Student: The target is a histidine kinase/HSP90-like ATPase domain-containing protein from Pseudomonadota, possibly just one domain of it. The binder is a nanobody. These are the starting sequences, numbered straight along each chain rather than by an antibody scheme.

Target: MRQELELVRAYLELMHMRMPDRLQFDLQADEAALALRCPPMTLLSLVENAVRHGIDPSEEGGRIDVHVRVQDGRCRAEVSDTGVGLQRAGDGPGTGLATLRERLQLVFGGDAKLNLAVLVPHGVRAELDFPAQASPA
Starting nanobody: QVQLVESGGGLVQAGGSLRLSCAASGSISGLGYVGWYRQAPGKQRELVAAIDPDGETNYADSVKGRFTLSRDNAKNTVYLQMNSLKPEDTAVYYCNVIADGLYWGQGTQVTVSS

A model of the two together, with the target as the first chain:
């Protein structure tokens, strides 16, 4: 998880440099989450989705918040954006999230959940919930 | 394994120029996003220049107009051309790459004398 959060921070710093007036972000993670197993590119896939489909289409831009919590043997990672929200049918999350769901199935079997929700007045929340397992090395 | 090799640092007088290189070695299918950071003694590391997969470049206000990024796709190398250098540019310069993970170089020292 530590390496994945560093990856996400580096990506968001680059995106902020590209659009300094249109993108704000914050990352918060429980200390207990940092040593947990997280497949590479997992959080980045969610964050990249928020930038490309939420913030980039928004003339005003918005905010991305990344929160990682550990509770009851579960790791819960949440990526929220204040962008334009989910598009209608035909504009689904694209192949990036489908690939992420397949990777999660390979790593955690059926014991990982990825849920998307539309926010009010606009935006998306992506929530990933998986077993809290220590990183092997 | 991907390794990043920075080069081109050194000692230069104020107003001078240096060109830094960040070359990726190993099995990498393109560089993805590349960032140049610097860290002066007693300061936090700051992002000064970036290039995305499409070749779009962006710069911090402190270096805009003086620093230029370019990419050589044939060599998997990114260059940072630094012109009109100031003593305030003195730092260790690091590149990073966002590809199938996050990779950091070891850093190269740039020293600008007055």
């Amino acid at each position: 998880m530590r390496q994945e959060l560093e990856l996400v921070r580096a990506y968001l710093e680059l995106m902020h440099m590209r659009m300094p007036d249109r993108l704000q972000f914050d990352l918060q993670a429980d200390e207990a989450a940092l040593a947990l197993r997280c497949p590479p590119m997992t959080l980045l896939s969610l964050v990249e989705n928020a930038v490309r489909h939420g913030i980039d289409p928004s003339e005003e831009g918005g905010r991305i918040d990344v929160h990682v919590r550990v509770q009851d043997g579960r790791c819960r990672a949440e990526v929220s954006d204040t962008g334009v929200g989910l598009q209608r049918a035909g504009d689904g999350p694209g192949t990036g999230l489908a690939t992420l769901r397949e990777r999660l199935q390979l790593v955690f079997g059926g014991d990982a959940k990825l849920n998307l929700a539309v926010l009010v007045p606009h935006g998306v929340r992506a929530e990933l919930d998986f077993p809290a397992q220590a990183s092997p090395a | 394994q991907v390794q990043l090799v920075e080069s081109g640092g050194g000692l230069v007088q104020a107003g001078g120029s240096l060109r830094l290189s960040c070359a990726a070695s190993g099995s990498i299918s393109g560089l993805g996003y590349v960032g140049w950071y610097r860290q002066a003694p007693g300061k936090q590391r700051e992002l000064v220049a970036a290039i995305d997969p499409d070749g779009e470049t962006n710069y911090a206000d402190s270096v805009k107009g003086r620093f230029t990024l370019s990419r050589d796709n044939a060599k998997n190398t990114v260059y940072l051309q630094m012109n009109s250098l100031k003593p305030e540019d003195t730092a260790v310069y690091y590149c990073n790459v966002i590809a199938d993970g996050l990779y950091w170089g070891q850093g190269t020292q740039v020293t600008v004398s007055s």

What does the target's site look like?

Tutor: It is mostly helical, with a short loop at P40 and M41. L7, A10, Y11, L14, M15 and M17 give it a largely greasy surface, while E6, E13, R18 and E48 add charge. In the starting model, the nanobody's Y33 in CDR1 and I98 and L102 in CDR3 cover much of the greasy part. Framework residue L47 adds to this, Y37 hydrogen-bonds to E13, and N58 in CDR2 sits against M17 and R18. Every structure here is a model, and every verdict on binding comes from a predicted interface score, not from an experiment.

Student: Start with CDR2, then. What does N to L at position 58 do?

Tutor: It ranks far lower, so the start remains the running best. N58 rests on the target's M17 and R18, but with L58 the model finds no pose it trusts. Probably a greasy side chain is a poor swap for a polar one beside a charged arginine.

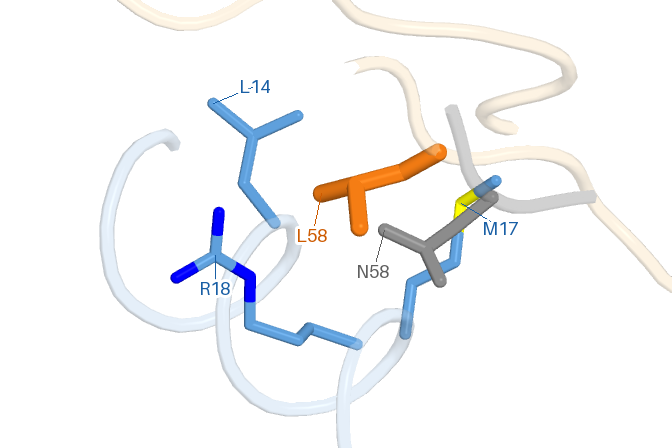
N to L at position 58 of the binder, with the old side chain in gray, the new one in orange and the target's L14, M17 and R18 in blue. The close-ups each come from a single predicted structure, whose polar contacts are dashed; the text goes by what most predictions agree on, which may be fewer bonds.

Student: The next step makes three changes to the starting design: G to I at position 35 in CDR1, Y to F at 59 in CDR2 and G to N at 101 in CDR3. How does the set fare?

Tutor: Far lower again, and none of it is kept. All three residues sit at the margin: G35 just reaches L14, Y59 just reaches M17, and G101 lightly meets L7 and M41. The variant has no reliable pose. Both glycines gain a side chain, which may crowd the interface, but the step can't say which change does the harm.

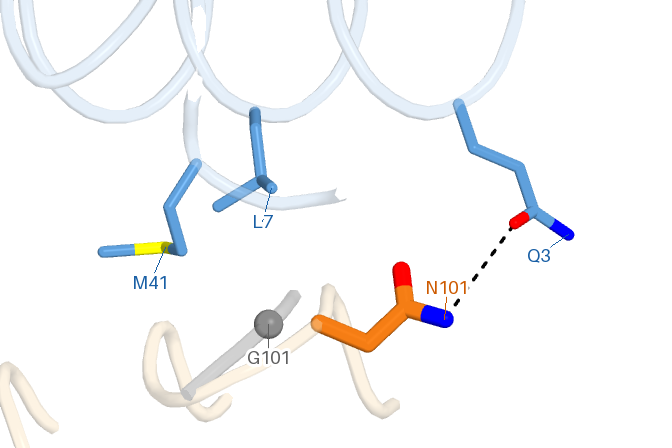
G to N at position 101 of the binder, near the target's Q3, L7 and M41.

Student: And a set that trims side chains: N to S at 58, Y to G at 59 and D to G at 100, the last in CDR3?

Tutor: That ranks lower, though less drastically, and the start stands. S58 still touches M17 but no longer R18, which fits serine being smaller than asparagine. G59 and G100 keep only the faint contacts their predecessors had, with M17 and M41. The lost R18 contact is a plausible cause, but the changes aren't separated.

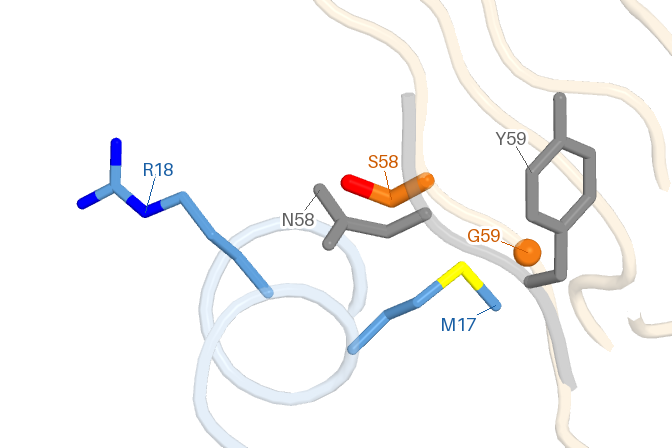
N to S at position 58 and Y to G at position 59 of the binder, near the target's M17 and R18.

Student: Now a single change in CDR3: L to V at position 102?

Tutor: The variant ranks far lower and is dropped. L102 packs against E6, L7 and A10, and with V102 no dependable pose remains. Valine is just as greasy but smaller, so it probably fills this spot less well.

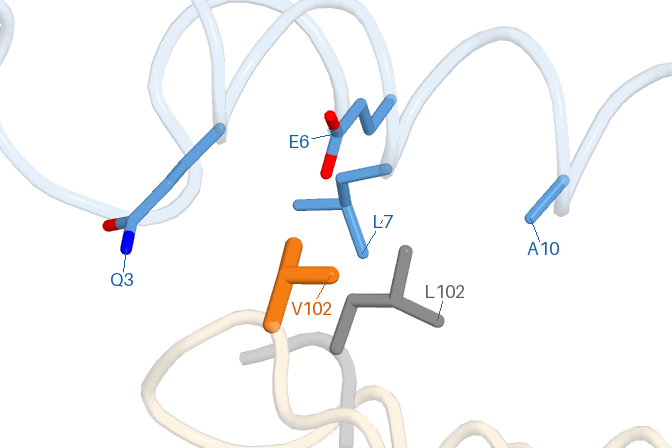
L to V at position 102 of the binder, with the target's Q3, E6, L7 and A10.

Student: Positions 35, 59 and 101 come up together once more, as G to P, Y to K and G to S. Any different?

Tutor: No, this set also ranks far lower, and the start is still the running best. The original residues make only light contacts, with L14, M17, and L7 and M41 in turn, yet the replacements leave no credible pose. Proline is rigid and lysine brings a charge, so either could disturb the fit; the step doesn't isolate a culprit.

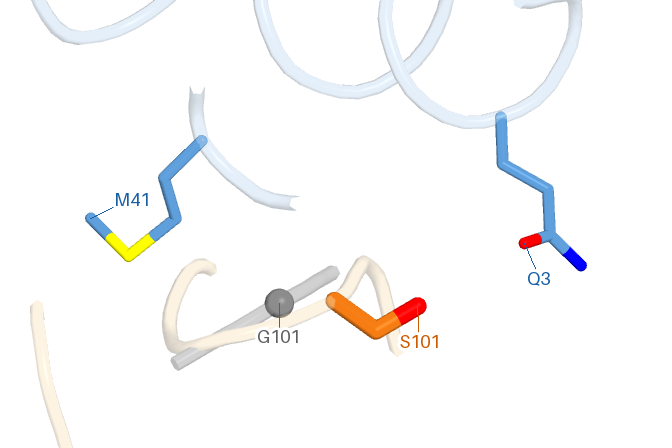
G to S at position 101 of the binder, near the target's Q3 and M41.

Student: What about I to L at position 98, in the middle of CDR3? That looks mild.

Tutor: Mild on paper, but it ranks far lower, so I98 stays. That isoleucine packs on L7, A10, Y11 and L14, and the leucine version loses the confident pose. The two are equally greasy and equal in size, so the difference probably lies in shape.

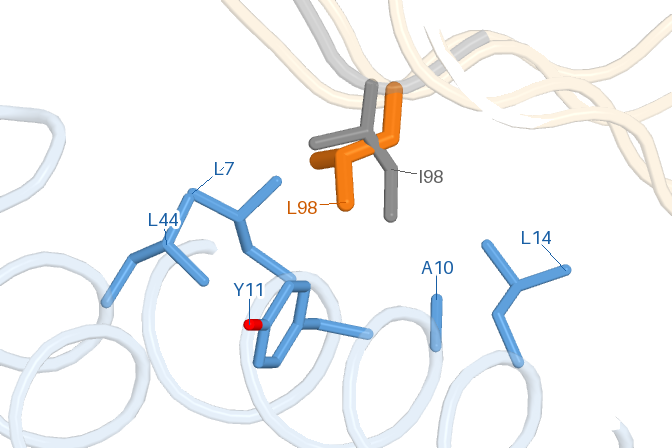
I to L at position 98 of the binder, with the target's L7, A10, Y11, L14 and L44.

Student: Back in CDR2, D to E at position 52 keeps the charge and lengthens the side chain. What follows?

Tutor: This one ranks higher and becomes the running best. D52 has no steady contact with the target, whereas E52 forms a modelled salt bridge with R18. The extra length probably lets the negative charge reach the arginine. Nearby, the binder's A50 also gains packing on L14.

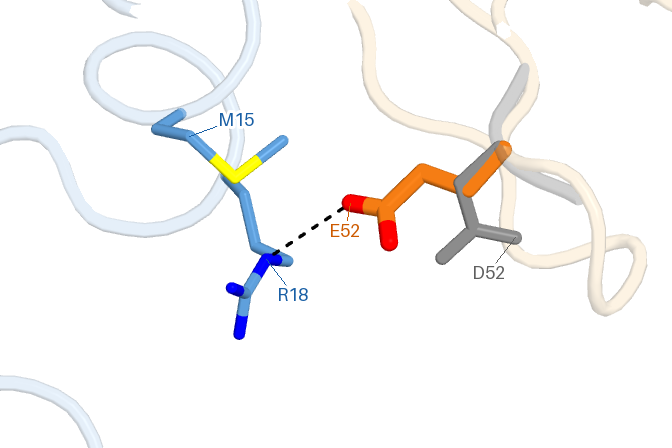
D to E at position 52 of the binder, near the target's M15 and R18.

Student: With E52 in place, try I to H at position 98, alone?

Tutor: Alone, it ranks far lower, and the running best keeps I98. There the isoleucine packs on L7, A10 and Y11; with H98 the model no longer settles on a pose. A likely reason is that histidine is more polar than isoleucine and sits less easily among greasy neighbours without other adjustments.

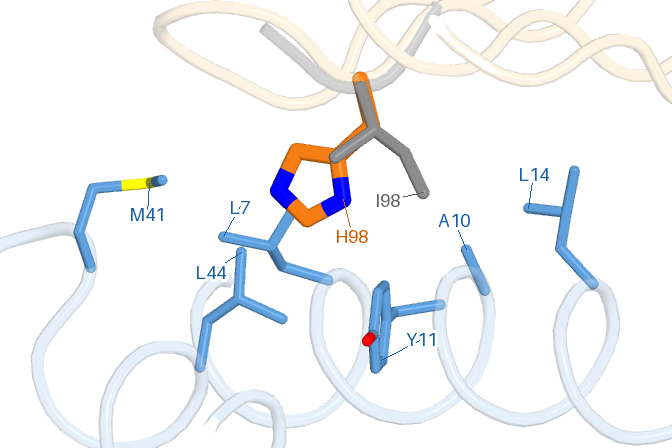
I to H at position 98 of the binder, laid onto the earlier design's pose, with the target's L7, A10, Y11, L14, M41 and L44.

Student: And D to E at position 100, further along CDR3?

Tutor: It ranks about level, so it isn't carried forward. Both D100 and E100 only graze M41. The charge is the same and no contact is won, which fits the flat result.

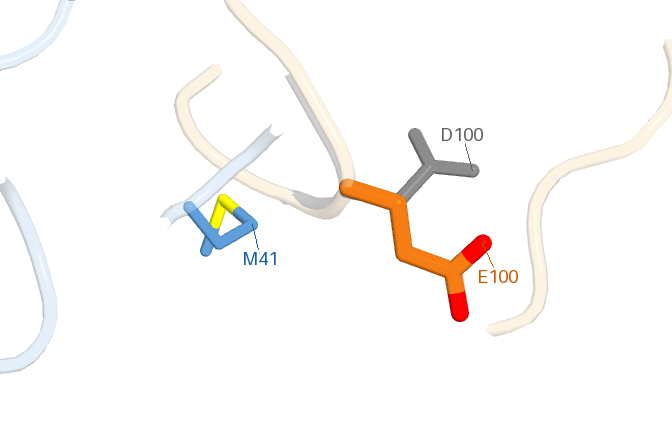
D to E at position 100 of the binder, near the target's M41.

Student: Next door, A to S at position 99?

Tutor: No real movement here either, and A99 stays. Alanine and serine are both small, and each just meets M41, so there is little to tell them apart.

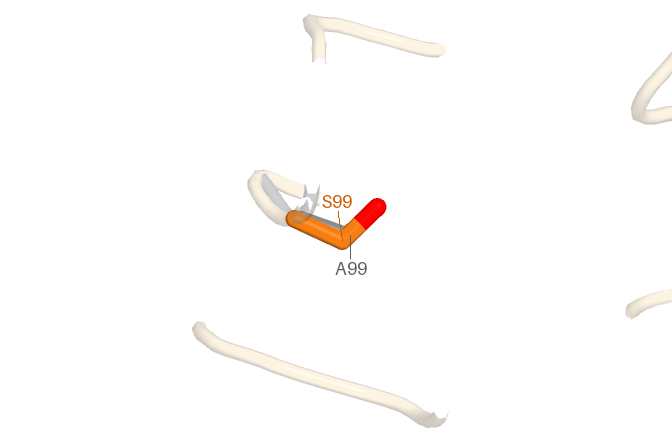
A to S at position 99 of the binder, where no target residue is close enough to be drawn.

Student: Then CDR1: Y to I at position 33?

Tutor: Ranks lower; the running best is unchanged. Y33 packs on Y11, L14 and M15, while I33 holds only the first two. The binder's Y37 also loses its hydrogen bond to E13, and a new I98 contact with L14 doesn't make up for it. Isoleucine is smaller and not aromatic, so it probably covers less of this patch.

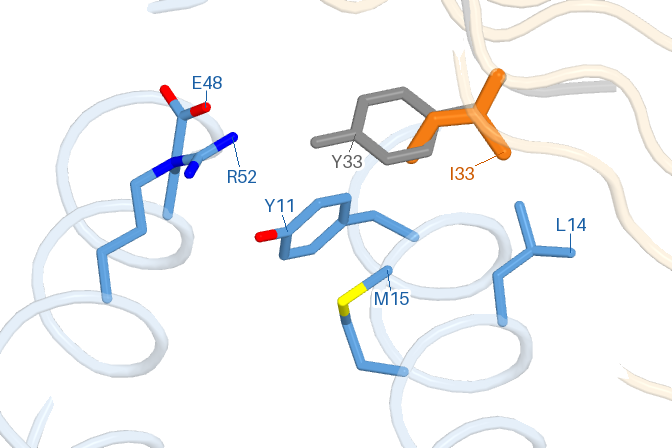
Y to I at position 33 of the binder, with the target's Y11, L14, M15, E48 and R52.

Student: Here is a bigger step on the running best: V to Y at position 34 in CDR1, with I to H at 98 and G to I at 101 in CDR3. Does H98 sink it again?

Tutor: Not this time: the trio ranks higher, and all three changes are carried forward. H98 now packs on L7, A10 and Y11, just as I98 does. I101 packs on Q3, where G101 only skims L7 and M41. Y34 has no steady contact of its own, but the binder's unchanged L31 now reaches Y11, L44 and E48. More greasy surface in contact may explain the gain, though credit can't be divided among the three. Histidine at 98 evidently depends on its company.

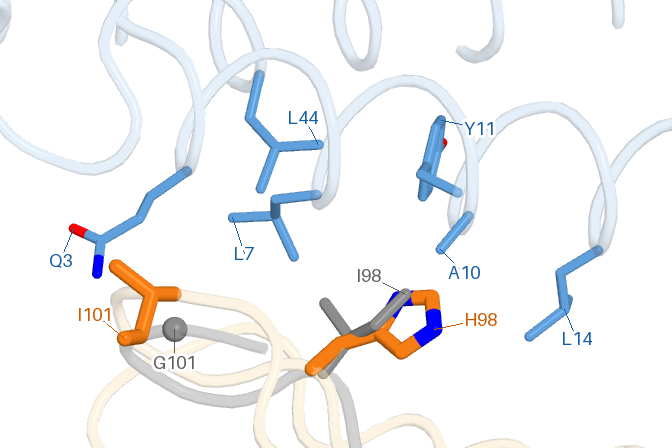
I to H at position 98 and G to I at position 101 of the binder, with the target's Q3, L7, A10, Y11, L14 and L44.

Student: On this new background, Y to M at position 33?

Tutor: It falls far lower and is set aside. Y33 still packs on Y11, L14 and M15, and M33 leaves no pose to rely on. Methionine is long and greasy but lacks an aromatic ring, which this spot seems to favor.

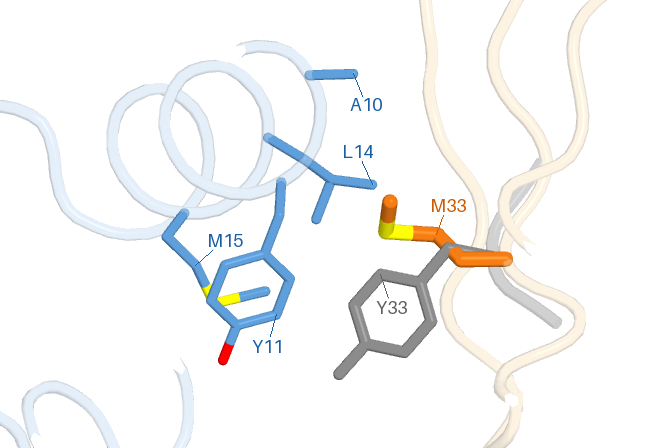
Y to M at position 33 of the binder, laid onto the earlier design's pose, with the target's A10, Y11, L14 and M15.

Student: D to E at position 100 was level before. Does it do anything now?

Tutor: Now it ranks higher, and E100 joins the running best. Yet the listed contacts are the same for both residues, light touches on L7, P40 and M41, so they don't explain the gain. What differs from the earlier attempt is the background, with Y34, H98 and I101 in place.

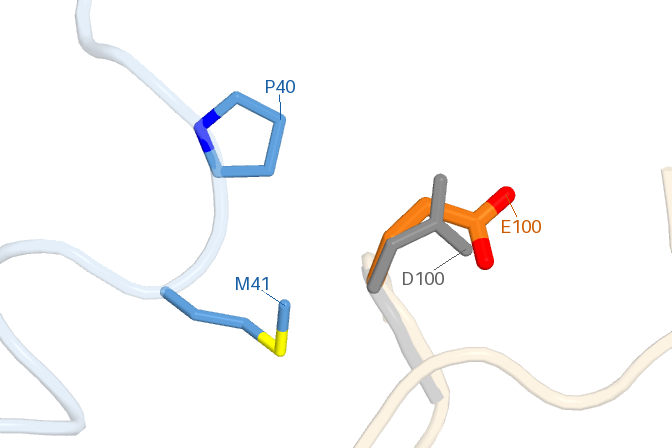
D to E at position 100 of the binder, near the target's P40 and M41.

Student: Another set of three: Y to Q at 33, Y to L at 34 and E to T at 100?

Tutor: Together they rank far lower, and none is kept. Y33 packs on Y11, L14 and M15, Y34 has no steady contact, and E100 touches its neighbours lightly. The variant has no trustworthy pose. Replacing an aromatic residue with polar glutamine on a greasy patch is a likely contributor, but the other two changes could matter as well.

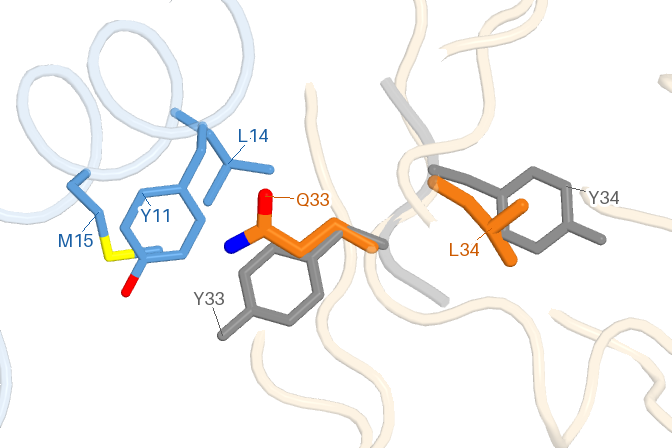
Y to Q at position 33 and Y to L at position 34 of the binder, laid onto the earlier design's pose, with the target's Y11, L14 and M15.

Student: Position 102 again, going larger this time: L to Y?

Tutor: That ranks far lower too, so L102 remains. In the running best it packs on L7 and A10, and Y102 gives no confident placement. Tyrosine is bulkier and more polar, so it probably doesn't fit the space leucine fills.

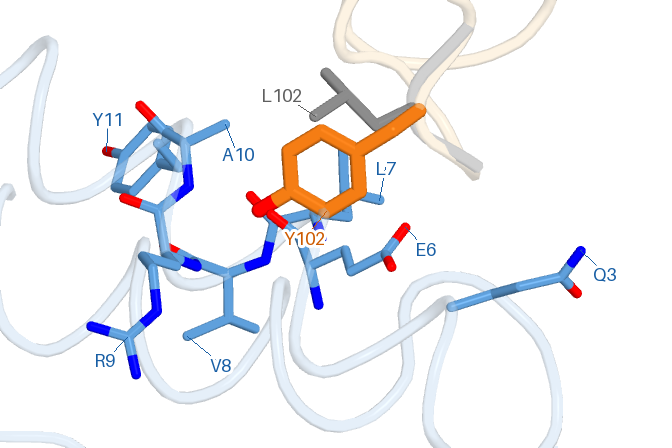
L to Y at position 102 of the binder, laid onto the earlier design's pose, with the target's Q3, E6, L7, V8, R9, A10 and Y11.

Student: What if CDR3 goes back to its earlier residues, H to I at 98, E to D at 100 and I to G at 101, while Y34 stays?

Tutor: The reversal ranks lower, and the running best keeps H98, E100 and I101. Some contacts actually grow: I98 adds L14, and L102 regains E6. But G101 gives up the packing on Q3, and D100 touches only M41. Losing the larger side chain at 101 may be what costs most, though the three are reversed together.

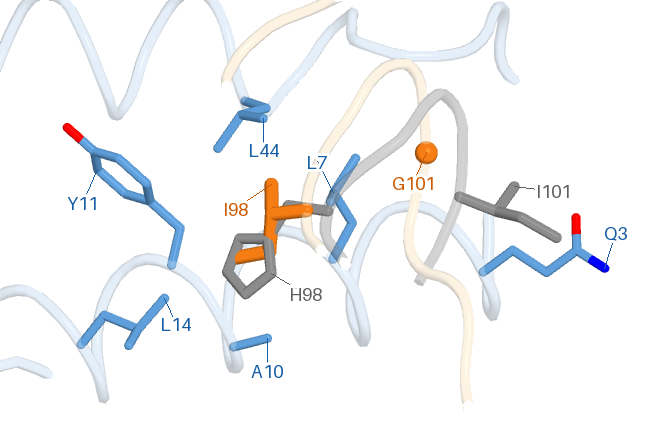
H to I at position 98 and I to G at position 101 of the binder, with the target's Q3, L7, A10, Y11, L14 and L44.

Student: And L to R at position 31, in CDR1?

Tutor: Far lower, so L31 stays. It packs on Y11, L44 and E48, and with R31 the confident pose is gone. An arginine could in principle pair with E48, but here the cost of putting a charge against Y11 and L44 probably outweighs that.

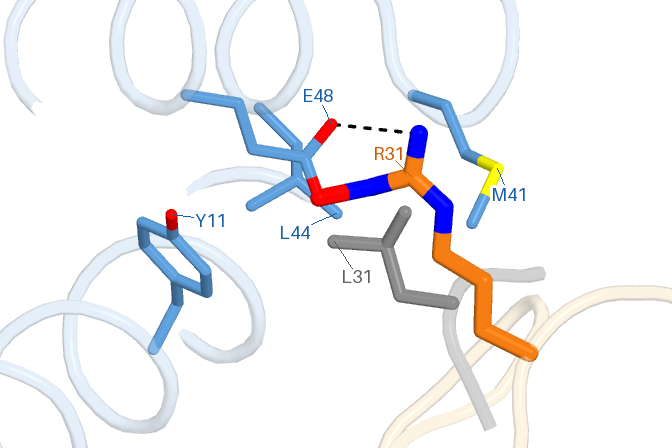
L to R at position 31 of the binder, with the target's Y11, M41, L44 and E48.

Student: So which design comes out on top?

Tutor: The one carrying V to Y at 34, D to E at 52, I to H at 98, D to E at 100 and G to I at 101. It ranks far higher than the start, and its predicted interface is confident.

Final nanobody: QVQLVESGGGLVQAGGSLRLSCAASGSISGLGYYGWYRQAPGKQRELVAAIEPDGETNYADSVKGRFTLSRDNAKNTVYLQMNSLKPEDTAVYYCNVHAEILYWGQGTQVTVSS

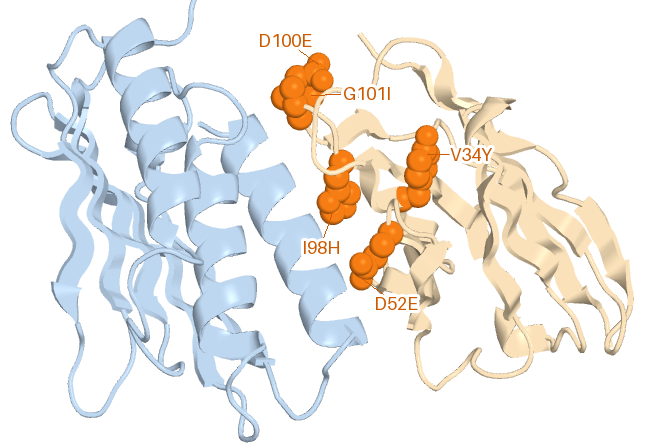
The whole final complex, with the target in pale blue, the binder in pale orange and the side chains that differ from the start as orange spheres.

Student: What does this target want from a binder, then?

Tutor: The predictions favor greasy and aromatic side chains over the helical patch, with charge placed at its edge. Position 33 wants tyrosine: isoleucine and methionine each rank lower, as does a set containing glutamine. Position 102 wants leucine, since valine and tyrosine both fail. Leucine at 31 suits Y11 and L44, and arginine there doesn't.

In CDR2, a glutamate at 52 is expected to pair with R18, and it earns its gain alone. Asparagine at 58 is best kept: leucine fails there, and serine ranks lower within a set.

Position 98 depends on context. Isoleucine works in the starting loop, where leucine fails; histidine fails alone but works alongside Y34 and I101. Isoleucine at 101 probably helps by reaching Q3, though it is never tested by itself. Glutamate at 100 helps only on that later background, for reasons the contacts don't show. Be wary of altering G35 and Y59 too: every set that touches them ranks lower, even if the blame is shared.